The surface in question on aspartate 1-decarboxylase is a patch of short strands and loops, together with a loop and helix near the end of the chain. It mixes exposed hydrophobic side chains with polar and charged ones.

Target sequence: MLRTMLKSKIHRATVTQADLHYVGSVTIDADLMDAADLLEGEQVTIVDIDNGARLVTYAITGERGSGVIGINGAAAHLVHPGDLVILIAYGTMQDAEARAYQPRIVFVDADNKQIDVGHDPAFVPAFDIPGAEELLNPRIGAR

The binder is a three-helix miniprotein of 63 residues, starting as: SEEEAILAILVALFRNLSSEELNDLNHAVYEVLKENKGKDTPEIKLYRQMAKAVRYVKAERRQ

Folding the sequences together gives this model.
């Protein structure tokens, strides 16, 4: 039996550009493609966290180290620069492989740079501003 | 640092915004950043700080 499984995802990346007039695709920084085990042309599901939009397209390689997440084509009506997205790749596997497979989960900072989350199982990747924890105490500015 | 203090102030201000207001603000911020790609003026640095503050408040609300 074949199963469609999560292969990898890039979690809470920021859309940096949108181009209605380019071919329908998603442009992804090559560093993030490597981290998420994505090939150029591979099918990618995009979930927009900010508005709930969900669409399917294919990946094209963006400039390495640029942090680019470019939404191209008609998808640019739904997904805008600044939106937080999840980029999801699924893979089809035989049942035995699927039971042993471990997906790659890529977490990124505000500049779409990979955060190393494999070193600390207790790491909370939701925020990545080093040295700011005391300034971000909820009591500061609370009413 | 000054950058950390500015970020904390922005976070404190943005905590008062609704999700819709945060999204509208973020879209306006990213329009400016898009039009000024590659620039590193004090104004553009402030817009980057605003984007970081929005990201932080959104993450805080999902915890």
């Amino acid at each position: 039996m074949l199963r469609t499984m999560l292969k990898s995802k890039i979690h809470r990346a920021t859309v940096t550009q949108a181009d209605l007039h380019y071919v329908g695709s998603v442009t992804i920084d090559a560093d993030l493609m490597d981290a998420a085990d994505l090939l150029e042309g591979e099918q990618v599901t995009i979930v927009d966290i900010d508005n709930g939009a969900r669409l399917v397209t294919y990946a094209i390689t963006g400039e390495r180290g640029s942090g680019v997440i470019g939404i191209n084509g008609a998808a640019a009506h739904l997904v805008h620069p600044g939106d937080l997205v999840i980029l999801i790749a699924y893979g089809t596997m035989q049942d035995a492989e699927a039971r042993a497979y471990q997906p790659r989960i890529v977490f990124v900072d505000a500049d779409n740079k990979q955060i190393d989350v494999g070193h600390d199982p207790a790491f909370v990747p939701a925020f990545d501003i080093p040295g700011a924890e005391e300034l971000l105490n909820p009591r500061i500015g609370a009413r | 640092s000054e950058e950390e203090a500015i970020l904390a102030i922005l976070v404190a201000l943005f905590r008062n915004l609704s999700s819709e207001e945060l999204n509208d603000l973020n879209h306006a911020v990213y329009e400016v950043l898009k039009e000024n790609k590659g620039k590193d003026t004090p104004e553009i640095k402030l817009y980057r700080q605003m984007a970081k503050a929005v990201r932080y408040v959104k993450a805080e609300r999902r915890q």

Every structure and outcome here comes from computational prediction, and none from a measurement. Each step mutates the working design, meaning the best binder so far. At the outset this is the starting sequence, which cannot be placed on the target with confidence.

## Step 1

The binder carrying Glu3→Gln + Leu7→Ala + Lys34→Arg + Lys58→Arg underperforms the working design in predicted binding. Helix 1 loses a charge and some hydrophobic bulk, while both lysine replacements stay positive. Neither design has a reliable pose, so contacts cannot explain the drop.

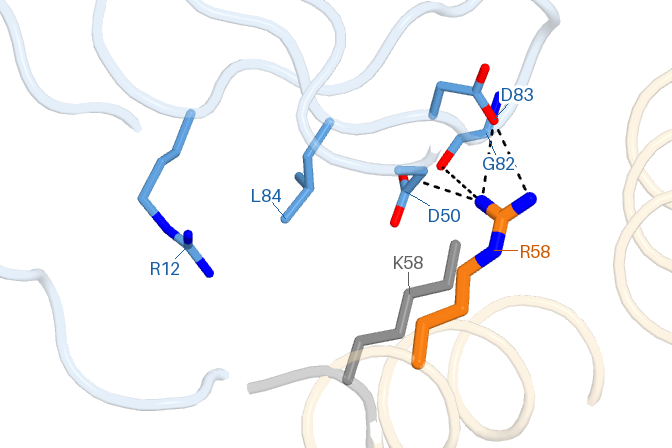
Binder Lys58→Arg near target Arg12, Asp50 and Leu84, with the old side chain gray, the new one orange and target residues blue. Each close-up shows one of several predicted models, with close polar atoms joined by dashes; the text follows the consensus of the predictions, so the two can differ.

## Step 2

With Val11→Met + Arg55→Val + Ala59→Phe + Arg62→Trp in place, predicted binding falls. Helix 3 and the tail trade two positive charges for hydrophobic surface, but the binder's placement remains uncertain.

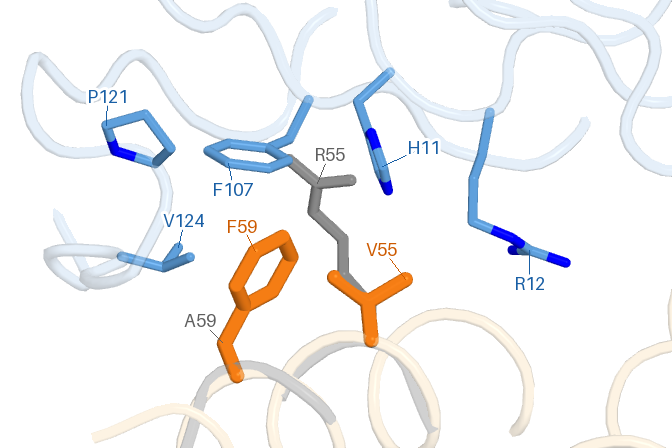
Arg55→Val + Ala59→Phe, with target His11, Arg12 and Phe107.

## Step 3

Where Glu4→Arg + Leu7→Phe + Arg15→Tyr + Asn26→Tyr is made, modelled affinity slips. Three new aromatic rings and a charge reversal across helices 1 and 2 yield no dependable interface.

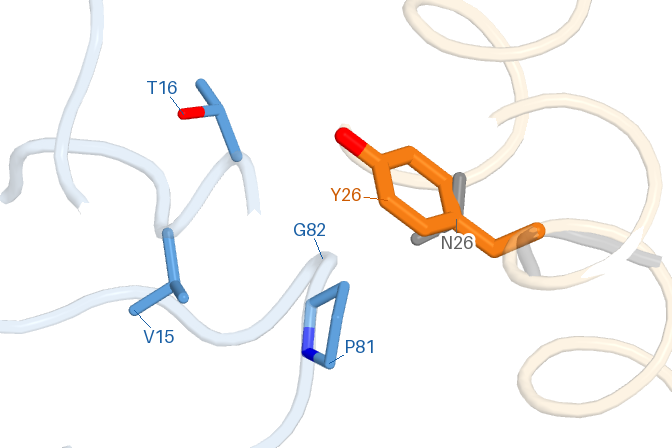
Asn26→Tyr, with target Val15, Thr16, Pro81 and Gly82.

## Step 4

Computed binding after Lys34→Arg + Lys45→Gln + Tyr56→Arg + Lys58→Phe is weaker. On helix 3, an aromatic ring and a positive charge effectively change places, and the pose stays unresolved.

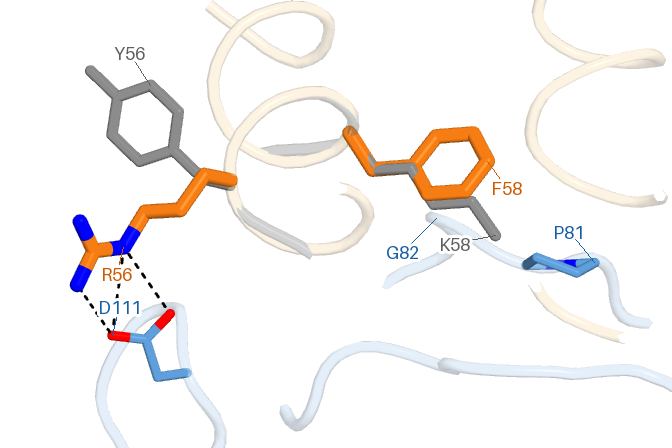
Tyr56→Arg + Lys58→Phe, with target Pro81, Gly82 and Asp111.

## Step 5

The Tyr30→Gln + Tyr56→Ile variant trails the working design in predicted binding. Helices 2 and 3 each lose a ring, but there are no trustworthy contacts to show whether either ring matters.

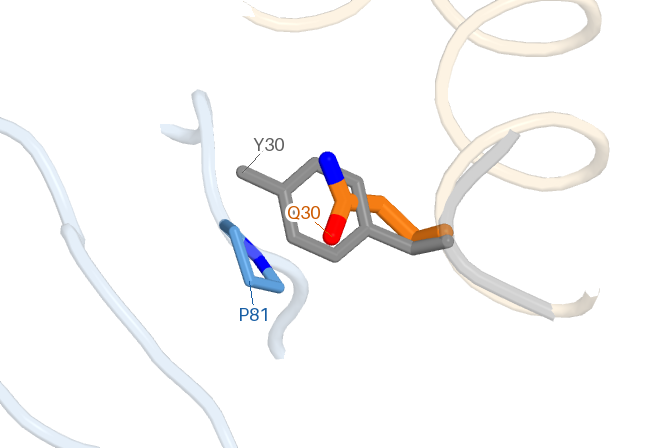
Tyr30→Gln, with target Pro81.

## Step 6

With Leu7→Ser + Tyr30→Ala, expected binding declines. Both side chains shrink, leaving less surface available for packing, and the binder still finds no definite site.

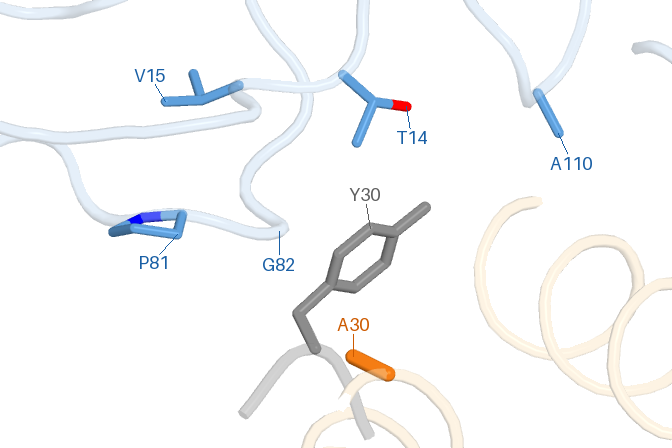
Tyr30→Ala, with target Thr14, Val15, Pro81 and Gly82.

## Step 7

On making Asn26→Ser + Tyr30→Trp + Lys37→Asn + Lys58→Tyr, predicted affinity drops. Two positive charges go and aromatic bulk grows. The docking is too uncertain to attribute the loss to any one change.

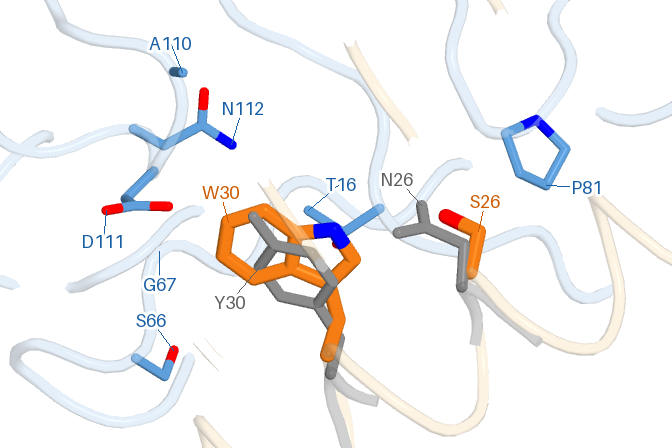
Tyr30→Trp + Asn26→Ser, with target Thr16, Pro81 and Ala110.

## Step 8

Modelled binding after His27→Arg + Arg55→Lys is weaker. Helix 2 gains a long cationic side chain, while position 55 on helix 3 remains positive and flexible. No clear pose emerges.

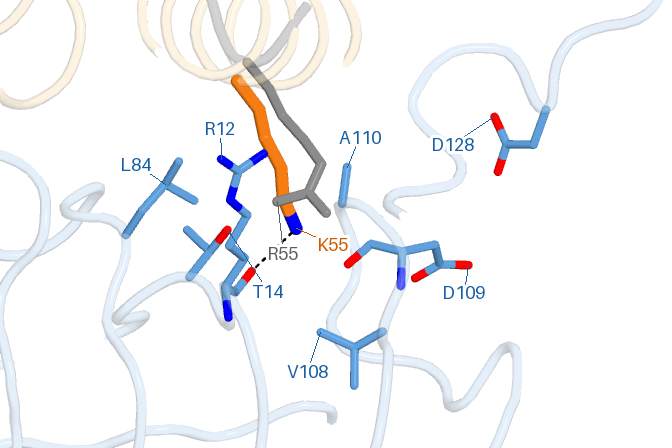
Arg55→Lys, with target Arg12, Leu84, Asp109 and Ala110.

## Step 9

The binder with Ala12→Tyr + Tyr30→Arg is predicted to bind less well than the working design. A ring appears on helix 1 and another gives way to a charge on helix 2, again without interpretable contacts.

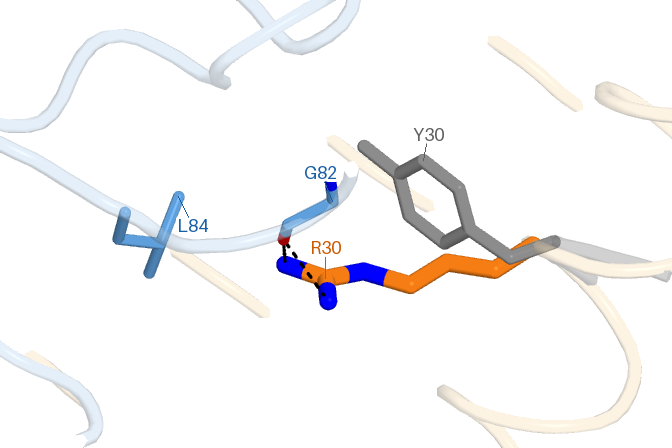
Tyr30→Arg, with target Gly82 and Leu84.

## Step 10

With His27→Lys + Arg55→Glu in place, computed binding falls. Adding a positive charge at position 27 and reversing the one at 55 leaves the placement unsettled. The starting sequence remains the working design.

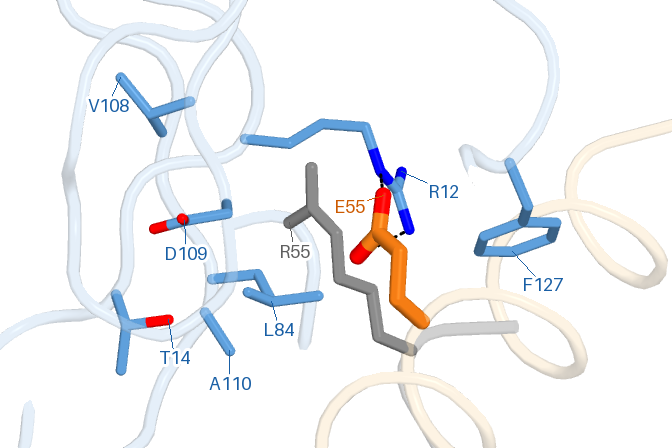
Arg55→Glu, with target Arg12, Leu84, Asp109 and Phe127.

## Step 11

Where His27→Arg + Arg55→Phe is made, predicted affinity climbs sharply. The binder now adopts a confident pose. Its Arg27 lies against target His80 and hydrogen-bonds to it, while Phe55 nestles among target Leu84, Asp109, Ala110 and Phe127.

Step 8 also has Arg27 and differs only in having lysine at 55, so phenylalanine makes the difference between those two variants. This largely nonpolar patch probably suits a ring better than a charged chain. The share owed to Arg27 is unknown, and both mutations enter the working design.

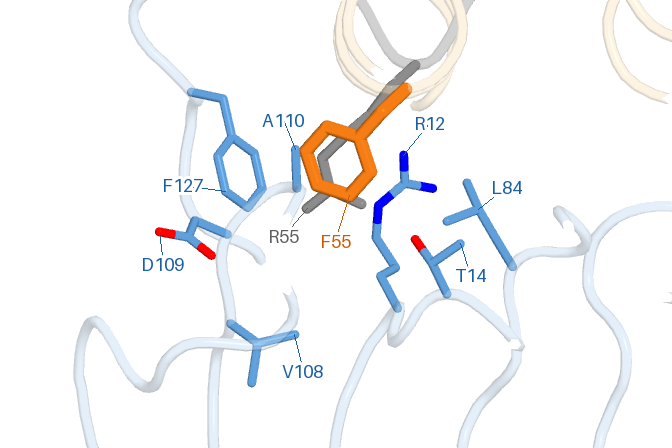
Arg55→Phe, with target Leu84, Asp109, Ala110 and Phe127.

## Step 12

Predicted binding after Tyr56→Phe is far weaker. Tyr56 on helix 3 rests against target Phe127, Ile129 and Pro130, and removing just its hydroxyl costs the binder its reliable pose. No hydrogen bond is seen for that group, so the contacts do not explain the size of the loss. Tyr56 stays.

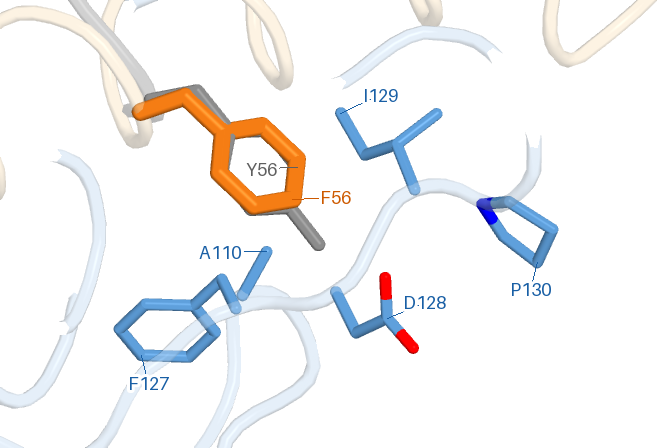
Tyr56→Phe, with target Phe127, Ile129 and Pro130.

## Step 13

The binder carrying Ala12→Lys + Asn23→His + Tyr30→Trp + Glu31→Gly outperforms the working design in modelled binding. On helix 2, Tyr30 covers target Pro81 and Gly82; the larger Trp30 keeps both and reaches target Thr14 and Thr16. Lys12 newly grazes target Leu136, His23 gives up a marginal contact with target Asp50, and position 31 has no steady partner before or after.

Elsewhere, binder Lys37 gains a hydrogen bond to target Gln17, and binder Lys52 settles against target Ala110. The broader ring is a plausible contributor, but it is not isolated, and it does not rescue the different combination in step 7. All four mutations are carried forward.

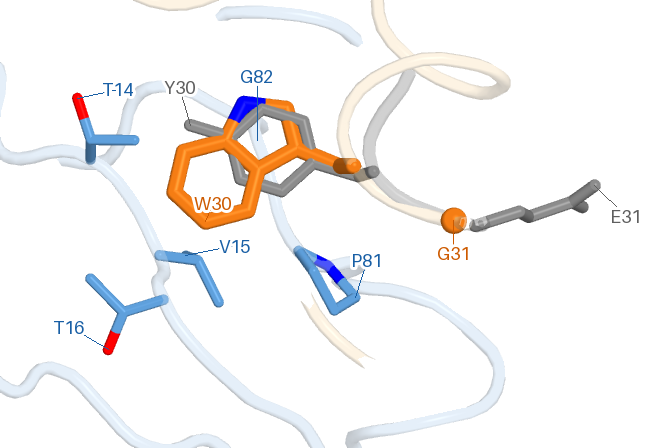
Tyr30→Trp + Glu31→Gly, with target Thr14, Thr16, Pro81 and Gly82.

## Step 14

With Lys58→Leu in place, expected binding falls steeply. Lys58 on helix 3 forms a salt bridge with target Asp50 and leans on target Leu84. Leucine could supply nonpolar contact but cannot pair with the acid, which may be why the variant has no dependable pose. Lys58 is retained.

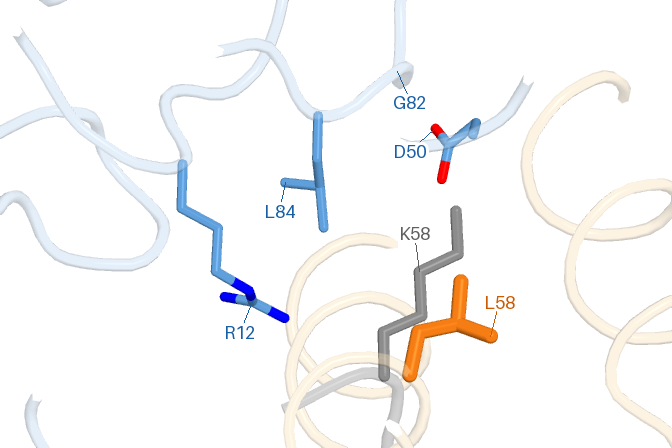
Lys58→Leu, with target Arg12, Asp50 and Leu84.

## Step 15

Where Lys52→Glu + Tyr56→Phe + Lys58→Glu + Ala59→Met is made, computed affinity plunges. In the working design, Lys52 and Lys58 form salt bridges with target Asp111 and Asp50, respectively, and glutamates would set acid against acid. Methionine may also crowd target Phe127, where the small Ala59 sits.

The pose becomes uncertain, but Tyr56→Phe alone has that effect in step 12, so the charge reversals cannot be singled out. The set is dropped.

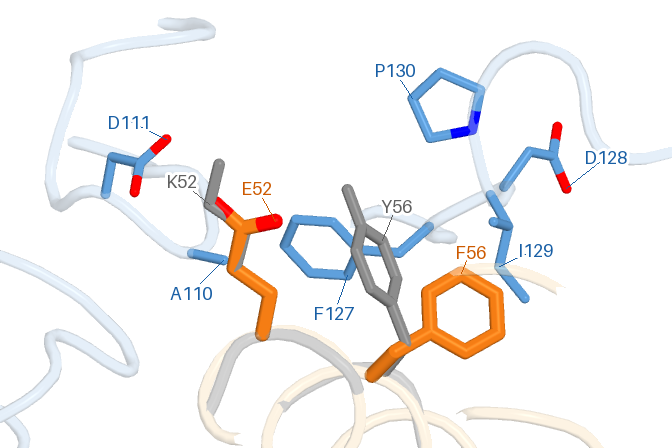
Lys52→Glu + Tyr56→Phe, with target Ala110, Asp111, Phe127 and Ile129.

## Step 16

Predicted binding after Lys34→Ile is stronger. Lys34 on helix 2 only brushes target Pro81, whereas isoleucine packs against both Pro81 and Gln17 of the target. A compact, branched hydrophobe seems to fit this edge better than a flexible, charged chain. Binder Leu7 also shifts from target Ile129 to Pro130. Ile34 joins the working design.

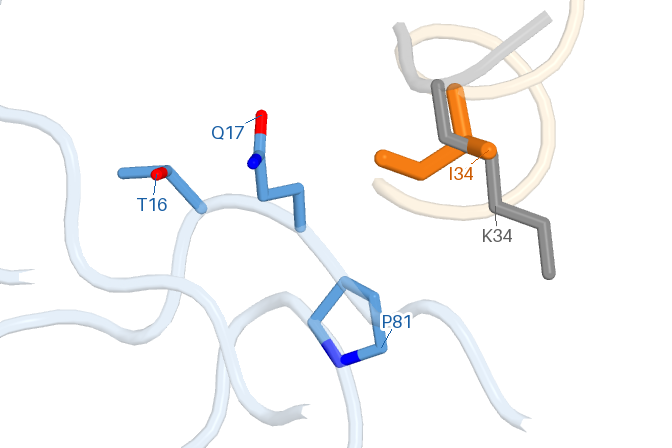
Lys34→Ile, with target Thr16, Gln17 and Pro81.

## Step 17

The Asn16→Gln + Phe55→Lys variant falls far short of the working design in predicted binding. Position 16 on helix 1 has no lasting target contact in either form. Phe55 sits among target Arg12, Leu84, Asp109, Ala110 and Phe127, with a backbone hydrogen bond to Arg12. Lysine still touches target Leu84, Ala110 and Phe127, and hydrogen-bonds to target Thr14 and the backbones of Arg12 and Asp109.

Helix 1 contacts rearrange, and binder Tyr56 loses target Pro130. The new hydrogen bonds probably fail to repay the cost of losing the ring and partly burying a charge, in line with step 8. Neither mutation is kept.

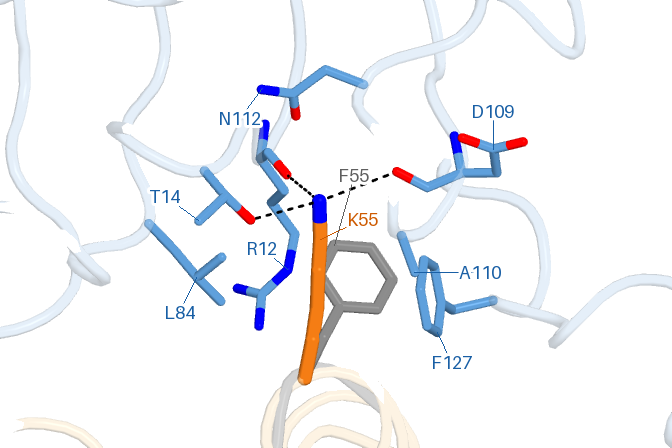
Phe55→Lys, with target Arg12, Thr14, Leu84 and Asp109.

## Step 18

With Phe55→His + Tyr56→Phe + Glu60→Lys + Gln63→Arg in place, modelled binding drops heavily. The smaller, more polar His55 keeps only target Ala110 and Phe127, and Phe56 no longer reaches target Pro130. Lys60 loses the contact with target Ile129, and Arg63 loses the tail's backbone hydrogen bond to target Arg12.

Binder Arg62 now presses against target Arg12, bringing like charges together, while binder Leu7 and Val11 let go of target Pro130 and Ile129. The damage appears spread over several positions, and the working design is unchanged.

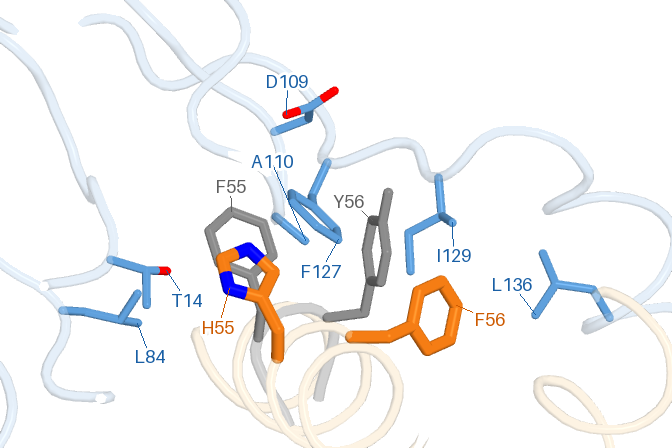
Phe55→His + Tyr56→Phe, with target Leu84, Ala110, Phe127 and Ile129.

## Step 19

Where Lys58→Tyr is made, predicted affinity falls a long way. The binder can no longer be placed reliably. Tyrosine offers a ring and a hydroxyl in place of the lysine that meets target Leu84 and Asp50, but no positive charge. Together with step 14, this suggests that the salt bridge is what matters. The mutation is discarded.

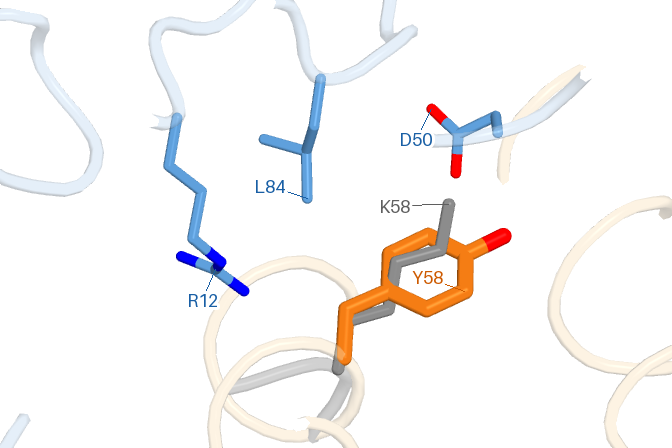
Lys58→Tyr, with target Arg12, Asp50 and Leu84.

## Final design

The best design overall comes from step 16 and is predicted to bind far better than the start. It carries Ala12→Lys + Asn23→His + His27→Arg + Tyr30→Trp + Glu31→Gly + Lys34→Ile + Arg55→Phe.

Final sequence: SEEEAILAILVKLFRNLSSEELHDLNRAVWGVLIENKGKDTPEIKLYRQMAKAVFYVKAERRQ

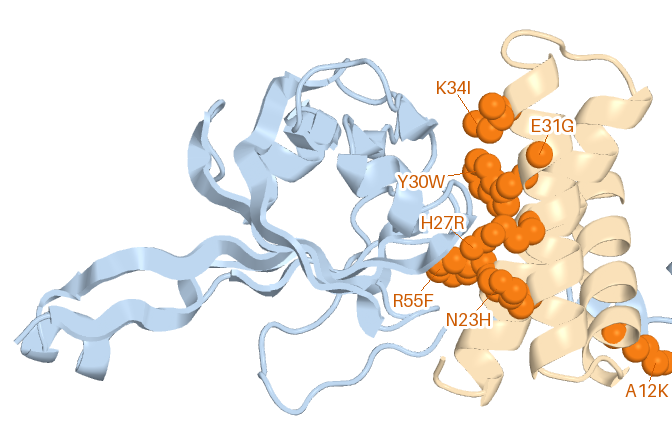
The final complex, with the target pale blue, the binder pale orange and side chains that differ from the start as orange spheres.

## What this target wants

The predictions favor an interface centered on binder helix 3. Position 55 does best with phenylalanine, a nonpolar ring among target Leu84, Ala110 and Phe127. Position 56 favors tyrosine, hydroxyl included, against target Phe127, Ile129 and Pro130. Lysines at 58 and 52 flank these rings and pair with target Asp50 and Asp111, although only Lys58 is tested alone.

On helix 2, the predictions favor a branched hydrophobe, isoleucine, at 34 against target Gln17 and Pro81. Trp30 over target Thr14, Thr16, Pro81 and Gly82, and Arg27 at target His80, have support only as parts of combined mutations. Helix 1 adds nonpolar contact with target Ile129, Pro130 and Leu135.

The changes to avoid, by these predictions, are a charged or polar side chain at binder position 55, phenylalanine at 56, and loss of the positive charge at 58. Added hydrophobic bulk is not enough in itself: it is favored at 34 and 55, but disfavored where it replaces the lysine paired with target Asp50.